Designing a minibinder for a peptidase C39-like domain

How can a small helical protein grip a surface where bulky aromatic rings lie among charged side chains and exposed strands? It must cover greasy patches without stranding polar groups. That is the problem posed by this site on a peptidase C39-like domain-containing protein from Roseobacteraceae. All structures and binding effects here are computed estimates, untested by experiment.

Target sequence: MTMLRLYDQTTFSDRDAGTYGDCCRACVATLLQIDPHTLPHPIGPDGQWHMPFHKALRDIGWSIRSIDYDPQMAPDCTIRDQNWGGFQVPRLVMAAGPSWRGKWLHAVIWDRLADCMVHDPHPSRAGLVSIEAFDYLGPYPCPDSAIAEGKGA

Starting binder: MFSGFDKEDKKAALSFLRFMIDNVKAGSPPAVLLSLVKMDQRGFRARRGHKKAMDEFYDALKKKIRTAKSQEELLDYLQKAKAEIESLEVN

Predicted complex (target, then binder):
């Protein structure tokens, strides 16, 4: 039996205050079991994905993979992402989609086998209206990628 | 060929292209690169809505990532795309 330490987000989207939520950082930290504040904020001051966040994640050996949500996906851990050299998609992922609090995107921890939310890093625990994608963590560099390894980049 | 950009589209596309070029140089495989494009497009749409010029931009990147036969080919494409977008006259 595995007990996850669940991390909550520490910043919140507020257009008037010019702040953005860090739900993705909290979810990534939960999946990796690391202190979320070892990572920079995932959203930059202009409201775009913050390039230092992705670089920091890469520097600790991980990258985020995104696969479109399909309700017909098999719920077990045998699903392989053919675009990532057949890497097995993990049981615990981030699910991304519009939140019940508004139409902007939110991320929660999702269990693909149980087909349920494990954790919403937002204090409301309101979850998602719908899932648009599973975003999951895979190793970086990607040892199963013959293209990247074989081309001398 | 990229067209229909406003000033914010040009800024966002150039910022993202610089990030993508860094990832290609670091050896990121196509699957990671595709995921970055999807995530950036979702973020852009959440902020700015569905913009035809930007959706075409992200679709072109996805297509090239899927079809490029080498890291060098992909890097060359991204650098040319960046130069093209840098040269655009926008209001």
């Amino acid at each position: 039996m595995t007990m996850l330490r669940l991390y909550d987000q520490t910043t919140f989207s507020d257009r008037d205050a010019g702040t953005y939520g860090d739900c993705c950082r909290a979810c990534v930290a939960t999946l990796l079991q690391i202190d979320p504040h070892t990572l920079p904020h995932p959203i930059g001051p202009d409201g775009q994905w913050h390039m230092p966040f992705h670089k920091a994640l890469r520097d600790i050996g991980w990258s985020i993979r995104s696969i479109d949500y399909d309700p017909q996906m098999a719920p077990d851990c045998t699903i392989r992402d053919q675009n990532w050299g057949g890497f097995q998609v993990p049981r615990l992922v981030m699910a991304a989609g519009p939140s019940w609090r508004g139409k902007w995107l939110h991320a929660v921890i999702w269990d693909r086998l149980a087909d349920c939310m494990v954790h919403d890093p937002h204090p409301s625990r309101a979850g998602l209206v719908s899932i648009e994608a599973f975003d999951y963590l895979g190793p970086y560099p990607c040892p199963d990628s013959a293209i990247a390894e074989g081309k001398g980049a | 060929m990229f067209s229909g950009f406003d000033k914010e589209d040009k800024k966002a596309a150039l910022s993202f292209l610089r990030f993508m070029i860094d990832n290609v140089k670091a050896g990121s495989p196509p699957a990671v690169l595709l995921s970055l494009v999807k995530m950036d497009q979702r973020g852009f749409r959440a902020r700015r809505g569905h913009k035809k010029a930007m959706d075409e931009f992200y679709d072109a990147l996805k297509k090239k990532i899927r079809t490029a036969k080498s890291q060098e080919e992909l890097l060359d494409y991204l650098q040319k795309a960046k130069a093209e977008i840098e040269s655009l006259e926008v209001n």

The 91-residue binder meets the target mainly through its first two helices. Every mutation is in the binder, and each mutant is compared with the parent sequence, the best design up to that point.

Problem: Lys25 in helix 1 has no steady target contact. Arg42 in helix 2 hydrogen-bonds to target Ser66, rests on Leu105 and pairs with Asp135. True or false: K25D with R42K is predicted to cost binding.

Solution: True, heavily. No reliable binding pose emerges, and the parent stays. Lysine may be unable to reproduce arginine's spread of polar bonds, but the charge reversal at position 25 could also be responsible.

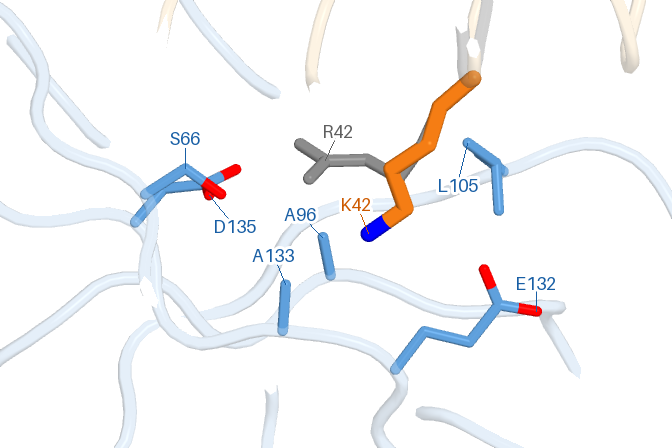
R42K overlaid on the parent's pose near target Ser66, Leu105 and Asp135, with the old side chain gray, the new one orange and target residues blue. Dashes in these pictures mark polar contacts in a single prediction; the text follows the consensus of the predictions, so the two can differ.

Problem: Pro29, in the loop between those helices, lies against target Cys142. Does P29S improve predicted binding, or is it a liability?

Solution: It's a liability, and is dropped. Serine touches target Trp84 instead. Proline's rigid ring probably helps shape this turn.

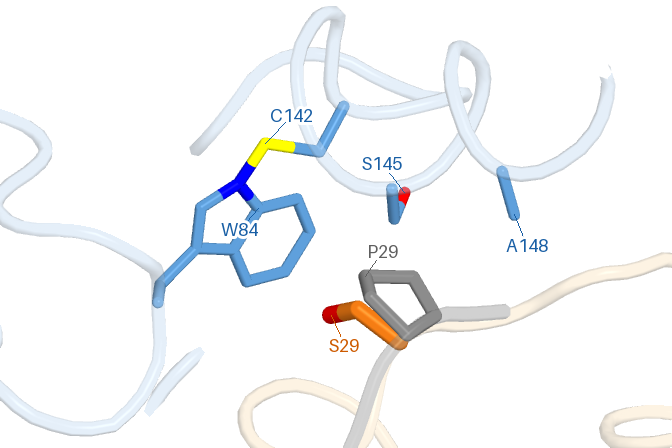
P29S with target Trp84 and Cys142.

Problem: Ala46 in helix 2 makes no steady target contact. Is my colleague right that A46L should bind more poorly?

Solution: No, it is predicted to bind far more strongly and becomes the parent sequence. Leucine reaches target Pro98, Trp104 and Leu105, apparently covering a nonpolar patch that alanine cannot. The pose shifts, bringing binder Phe16 and Phe19 onto target Trp49.

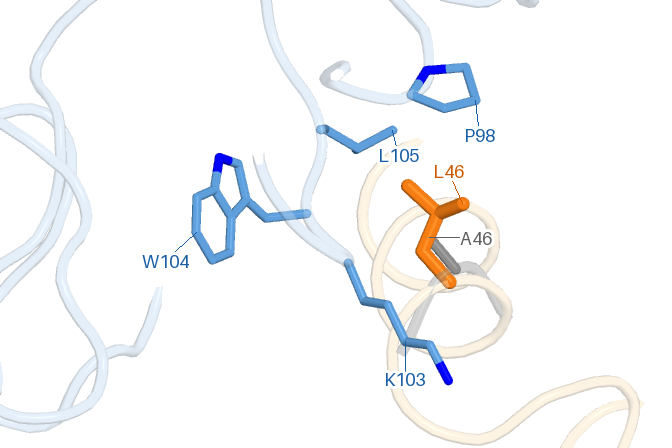
A46L with target Pro98, Trp104 and Leu105, the old binder overlaid on the new pose.

Problem: Leu46 now sits on that patch, while Ser87 in helix 4 has no lasting contact. True or false: L46A with S87A would weaken modelled binding.

Solution: True, greatly, so Leu46 stays. Of the patch, alanine keeps only target Leu105, and both phenylalanines leave target Trp49. This largely reverses the previous result, pointing to position 46 as the cause.

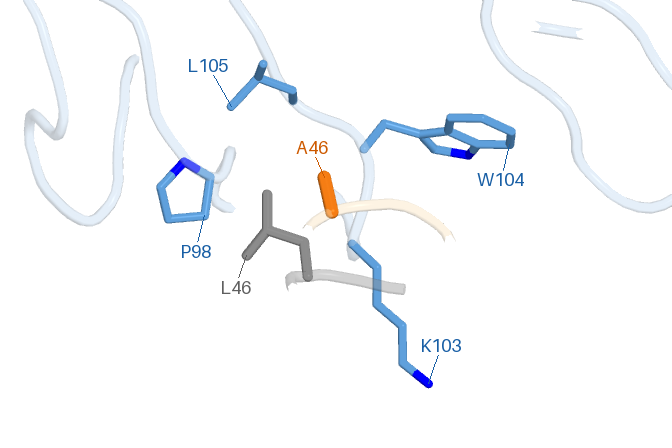
L46A with target Pro98, Trp104 and Leu105.

Problem: Phe16 in helix 1 touches target Trp49. Ala31 in helix 2 meets target Trp84 and makes a backbone hydrogen bond to Arg65. Is F16M with A31N expected to help or hurt?

Solution: It hurts predicted binding and is discarded. Methionine finds no steady partner, and asparagine only grazes target Arg65, Cys142 and Ile147. Either lost tryptophan contact could explain the decline.

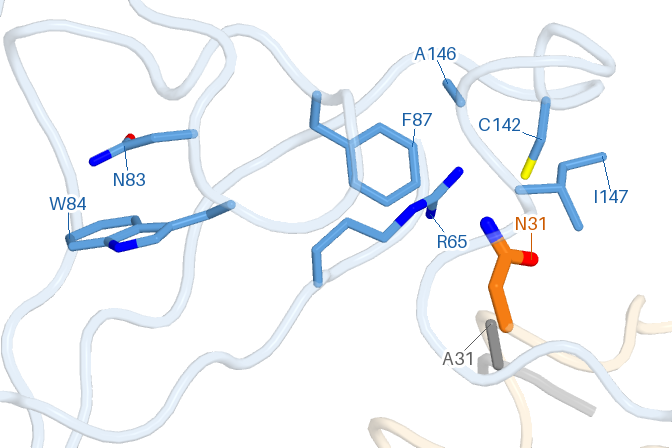
A31N with target Arg65, Trp84, Cys142 and Ile147.

Problem: Ala31 lies by target Arg65 and Trp84, and Leu34, a turn along, has no steady partner. My colleague expects A31V with L34E to bind more poorly. Do you agree?

Solution: No, predicted binding is stronger, and both mutations are carried forward. Valine nestles against target Arg65 and Trp84, while glutamate lies along Trp84 and hydrogen-bonds to it. A snugger fit around this ring may help, but neither mutation is tested alone.

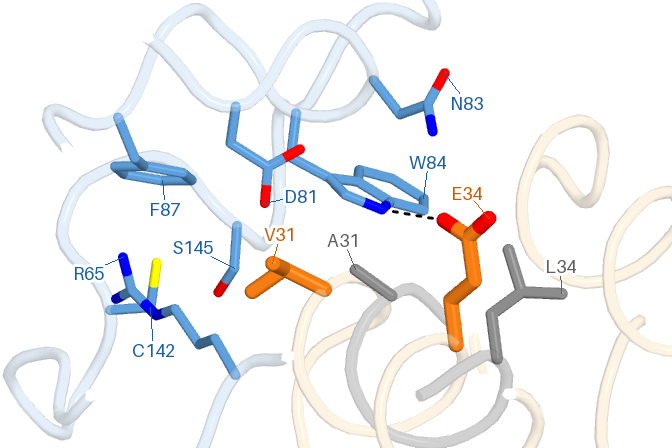
A31V and L34E with target Arg65 and Trp84.

Problem: Ser15 in helix 1 touches and hydrogen-bonds to target Gln48. True or false: S15A is predicted to cost binding.

Solution: False; modelled binding is retained, though without a gain the parent stays. Alanine still touches target Gln48, suggesting that the hydrogen bond is worth little more than one to water.

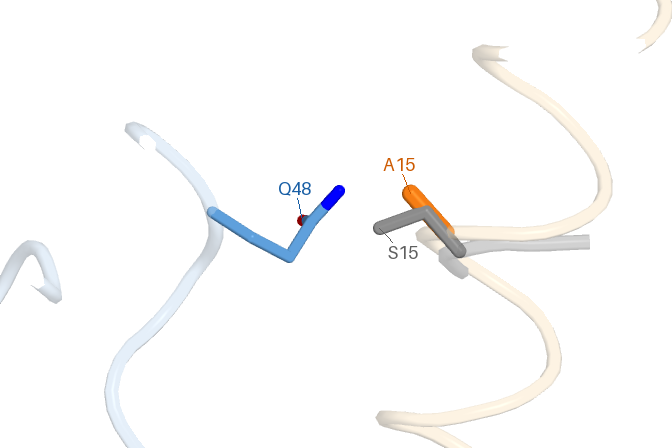
S15A with target Gln48.

Problem: Phe16 rests on target Trp49, and Glu34 bonds to target Trp84. Does F16W with E34Q improve predicted binding, or is it a liability?

Solution: It's a severe liability and is rejected. The new tryptophan meets target Gln48 instead of Trp49, and glutamine makes no steady contact. The larger ring may fit poorly, although the two effects cannot be separated.

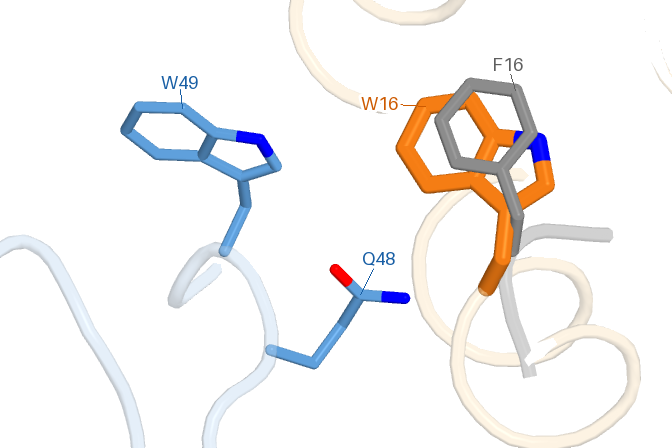
F16W with target Gln48 and Trp49.

Problem: Asn23 in helix 1 touches target Met51, and Gly43 in helix 2 brushes target Leu105. Is N23T with G43V likely to bind more poorly, as my colleague thinks?

Solution: Yes, far more poorly in the model, so the parent stands. Threonine only skims target Arg58. Valine contacts target Gln48, Trp49 and Leu105, but binder Phe16 and Phe19 lose Trp49. Its branched side chain may wedge the surfaces apart, though N23T could contribute.

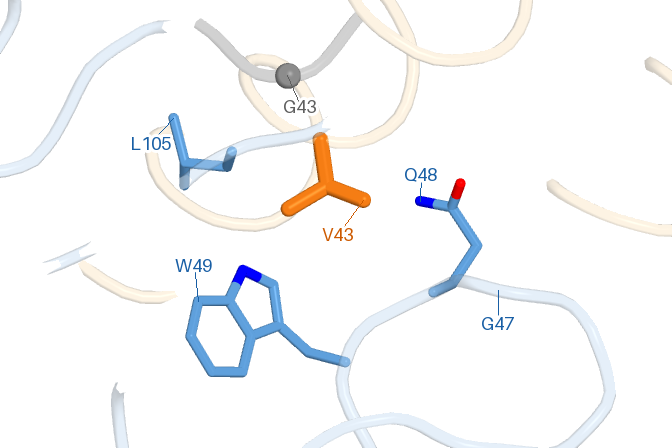
G43V with target Gln48, Trp49 and Leu105.

Problem: Asp40 in helix 2 hydrogen-bonds to target Trp49, and Leu46 covers target Pro98, Trp104 and Leu105. True or false: D40E with L46F would reduce predicted binding.

Solution: True, sharply, and neither is kept. Glutamate loses the hydrogen bond. Phenylalanine keeps leucine's partners and adds target Lys103, but binder Phe16 leaves target Trp49. Either larger side chain might disturb the fit.

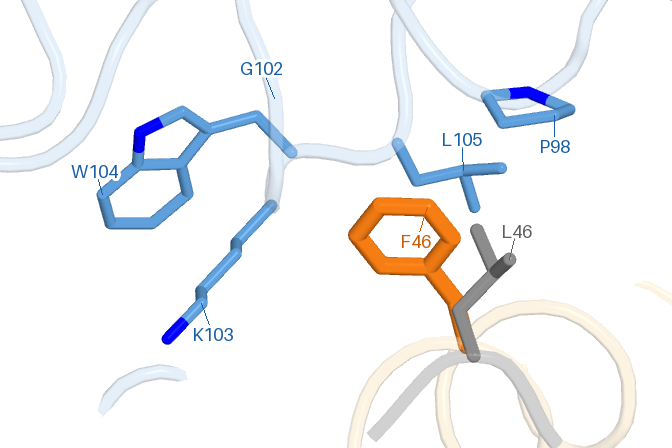
L46F with target Pro98, Lys103, Trp104 and Leu105.

Problem: Ser15 bonds to target Gln48, and Pro29 now touches target Tyr140, Cys142 and Ser145. Is S15E with P29L a predicted improvement or a liability?

Solution: It's a large liability and is set aside. Glutamate keeps the Gln48 bond, while leucine meets target Trp84, Tyr140 and Pro141. The pose shifts, and binder Pro30 and Glu34 lose Trp84. Given P29S, losing proline is the likelier cause.

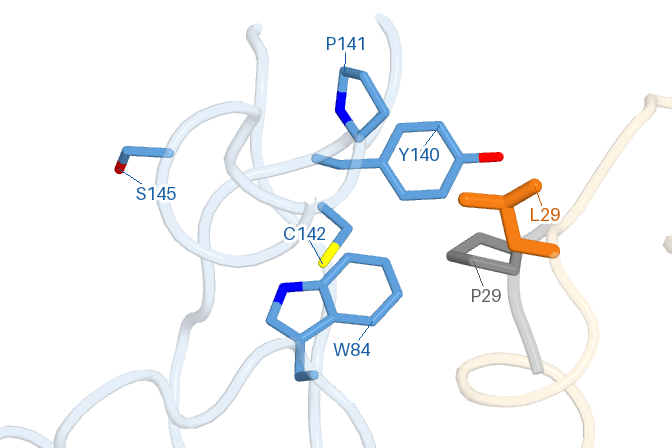
P29L with target Trp84, Tyr140, Pro141 and Cys142.

Problem: Leu33 in helix 2 has no steady target contact, and Gly43 just reaches target Leu105. My colleague expects weaker binding from L33S with G43A. What is your opinion?

Solution: The model predicts stronger binding, and this mutant becomes the parent sequence. Serine also lacks a target partner, while alanine settles against target Leu105. A methyl group plausibly fills a gap too tight for valine and steadies the helix, though L33S may share the credit.

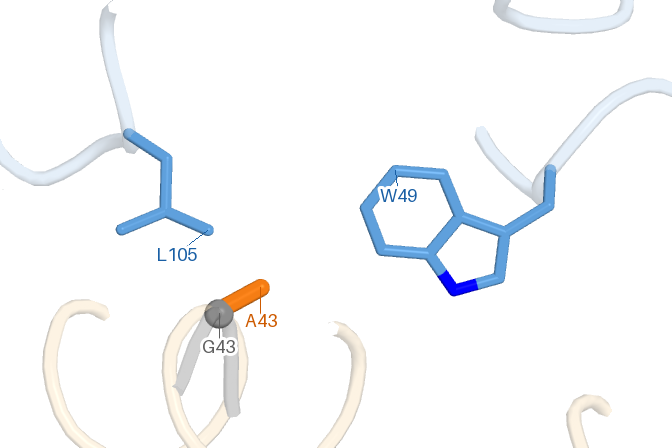
G43A with target Trp49 and Leu105.

Problem: The binder's Arg66, in helix 3, leans on target Trp84. True or false: R66N would cost some modelled binding.

Solution: False; predicted binding is about the same, and the parent is kept. Asparagine makes no steady contact, and binder Pro30 and Glu34 also leave Trp84. Glu34 instead forms a salt bridge with target Arg65, which may compensate.

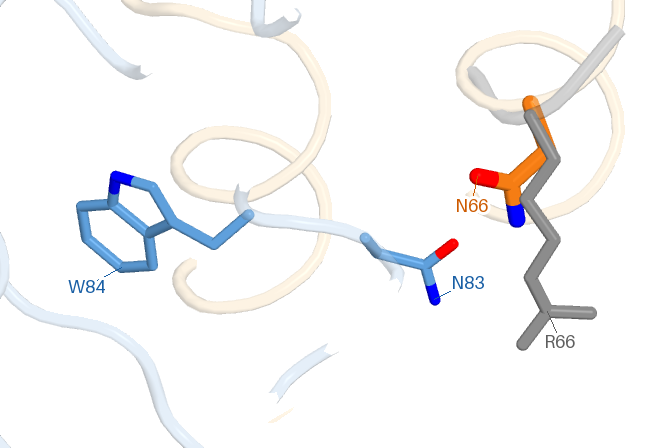
R66N with target Asn83 and Trp84.

Problem: Asp22 in helix 1 only grazes target Met51. Does D22G improve predicted binding, or is it a liability?

Solution: Neither; it's neutral and is not adopted. Glycine is similarly marginal there, and binder Ala26 and Gly27 gain backbone hydrogen bonds to target Arg58 and Tyr140, respectively. The aspartate seems to contribute little in this pose.

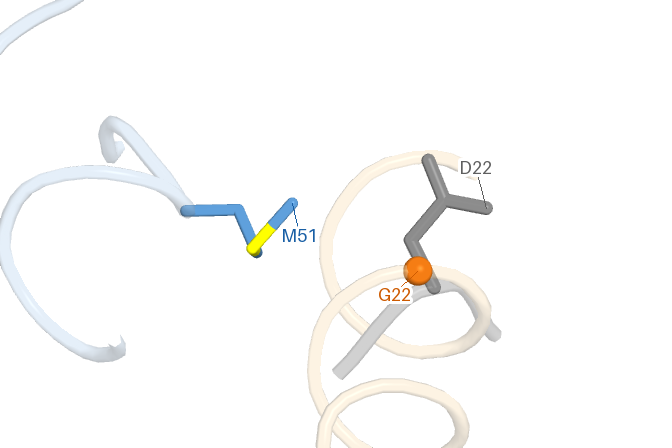
D22G with target Met51.

Problem: Phe19 in helix 1 sits among target Gln48, Trp49, Met51 and His54. Is it true, as my colleague thinks, that F19K should bind more poorly?

Solution: Yes, predicted binding falls steeply, and Phe19 stays. Lysine forms a salt bridge with target Asp46 and hydrogen bonds to Gln48 and the Trp49 backbone, but gives up Met51 and His54. These polar bonds apparently cannot replace a well-seated aromatic ring.

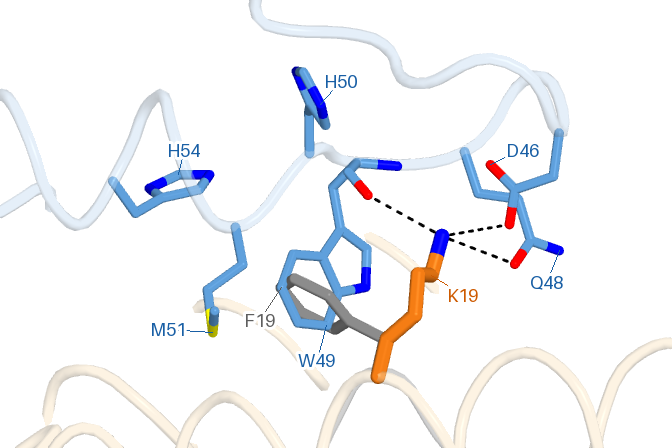
F19K with target Asp46, Gln48, Trp49, Met51 and His54.

Problem: Ser35 in helix 2 lies against target Arg65 and Ser66, bonding to the latter's backbone. The binder's Ile65, in helix 3, touches target Trp84. True or false: S35Q with I65L is expected to cost binding.

Solution: True, predicted binding is weaker, and the parent remains. Glutamine keeps serine's contacts, but leucine has no steady partner, and binder Val31 and Val32 lose target Arg65 and Ser63, respectively. Crowding by glutamine or the lost Trp84 contact could be responsible.

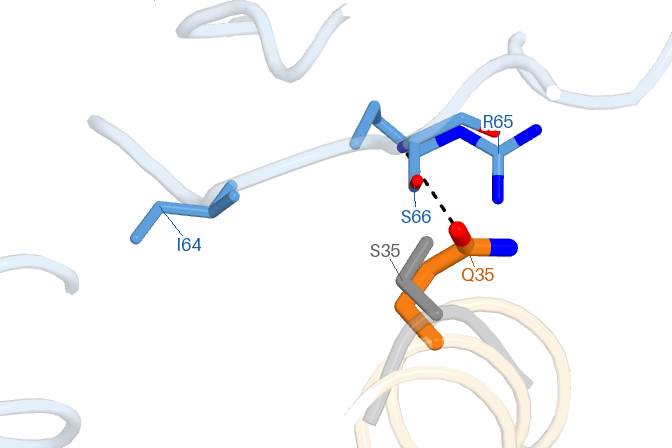
S35Q with target Ile64, Arg65 and Ser66.

The best design overall carries A31V, L33S, L34E, G43A and A46L. It is predicted to bind far better than the starting binder, with a confidently modelled interface.

Final binder: MFSGFDKEDKKAALSFLRFMIDNVKAGSPPVVSESLVKMDQRAFRLRRGHKKAMDEFYDALKKKIRTAKSQEELLDYLQKAKAEIESLEVN

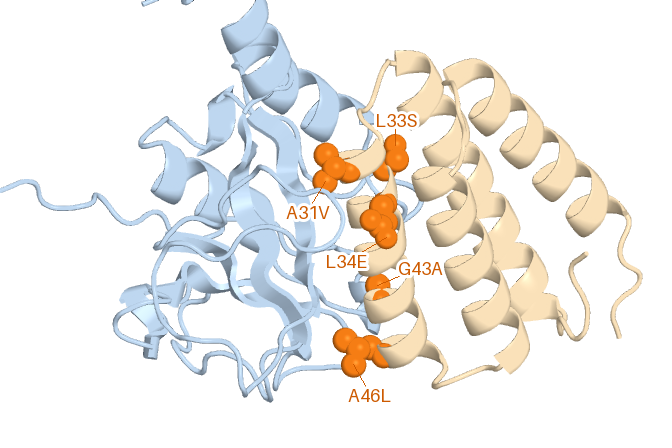
The final complex, with the target pale blue, the binder pale orange and side chains that differ from the start as orange spheres.

What does this target want? The predictions most clearly favor leucine at binder position 46, covering target Pro98, Trp104 and Leu105, and phenylalanine at 19, beside target Trp49, Met51 and His54. They also favor proline at 29.

Evidence from paired mutations is less certain. It supports Phe16 and Asp40 at target Trp49, small Ala43 against target Leu105, and Val31 and Glu34 around target Trp84, although the Glu34 contact there appears replaceable. It also supports keeping Ser35 and Arg42, which hydrogen-bond to the strand at target Ser66, with the arginine also pairing with target Asp68. Binder positions 15, 22 and 66 each tolerate a smaller residue.

The predictions argue against putting a charge in place of Phe19 or shrinking Leu46 to alanine and, more tentatively, against extra bulk at 16, 35, 40, 43 or 46. They favor side chains that fit while preserving neighboring contacts, since several mutants gain contacts locally yet lose predicted binding overall.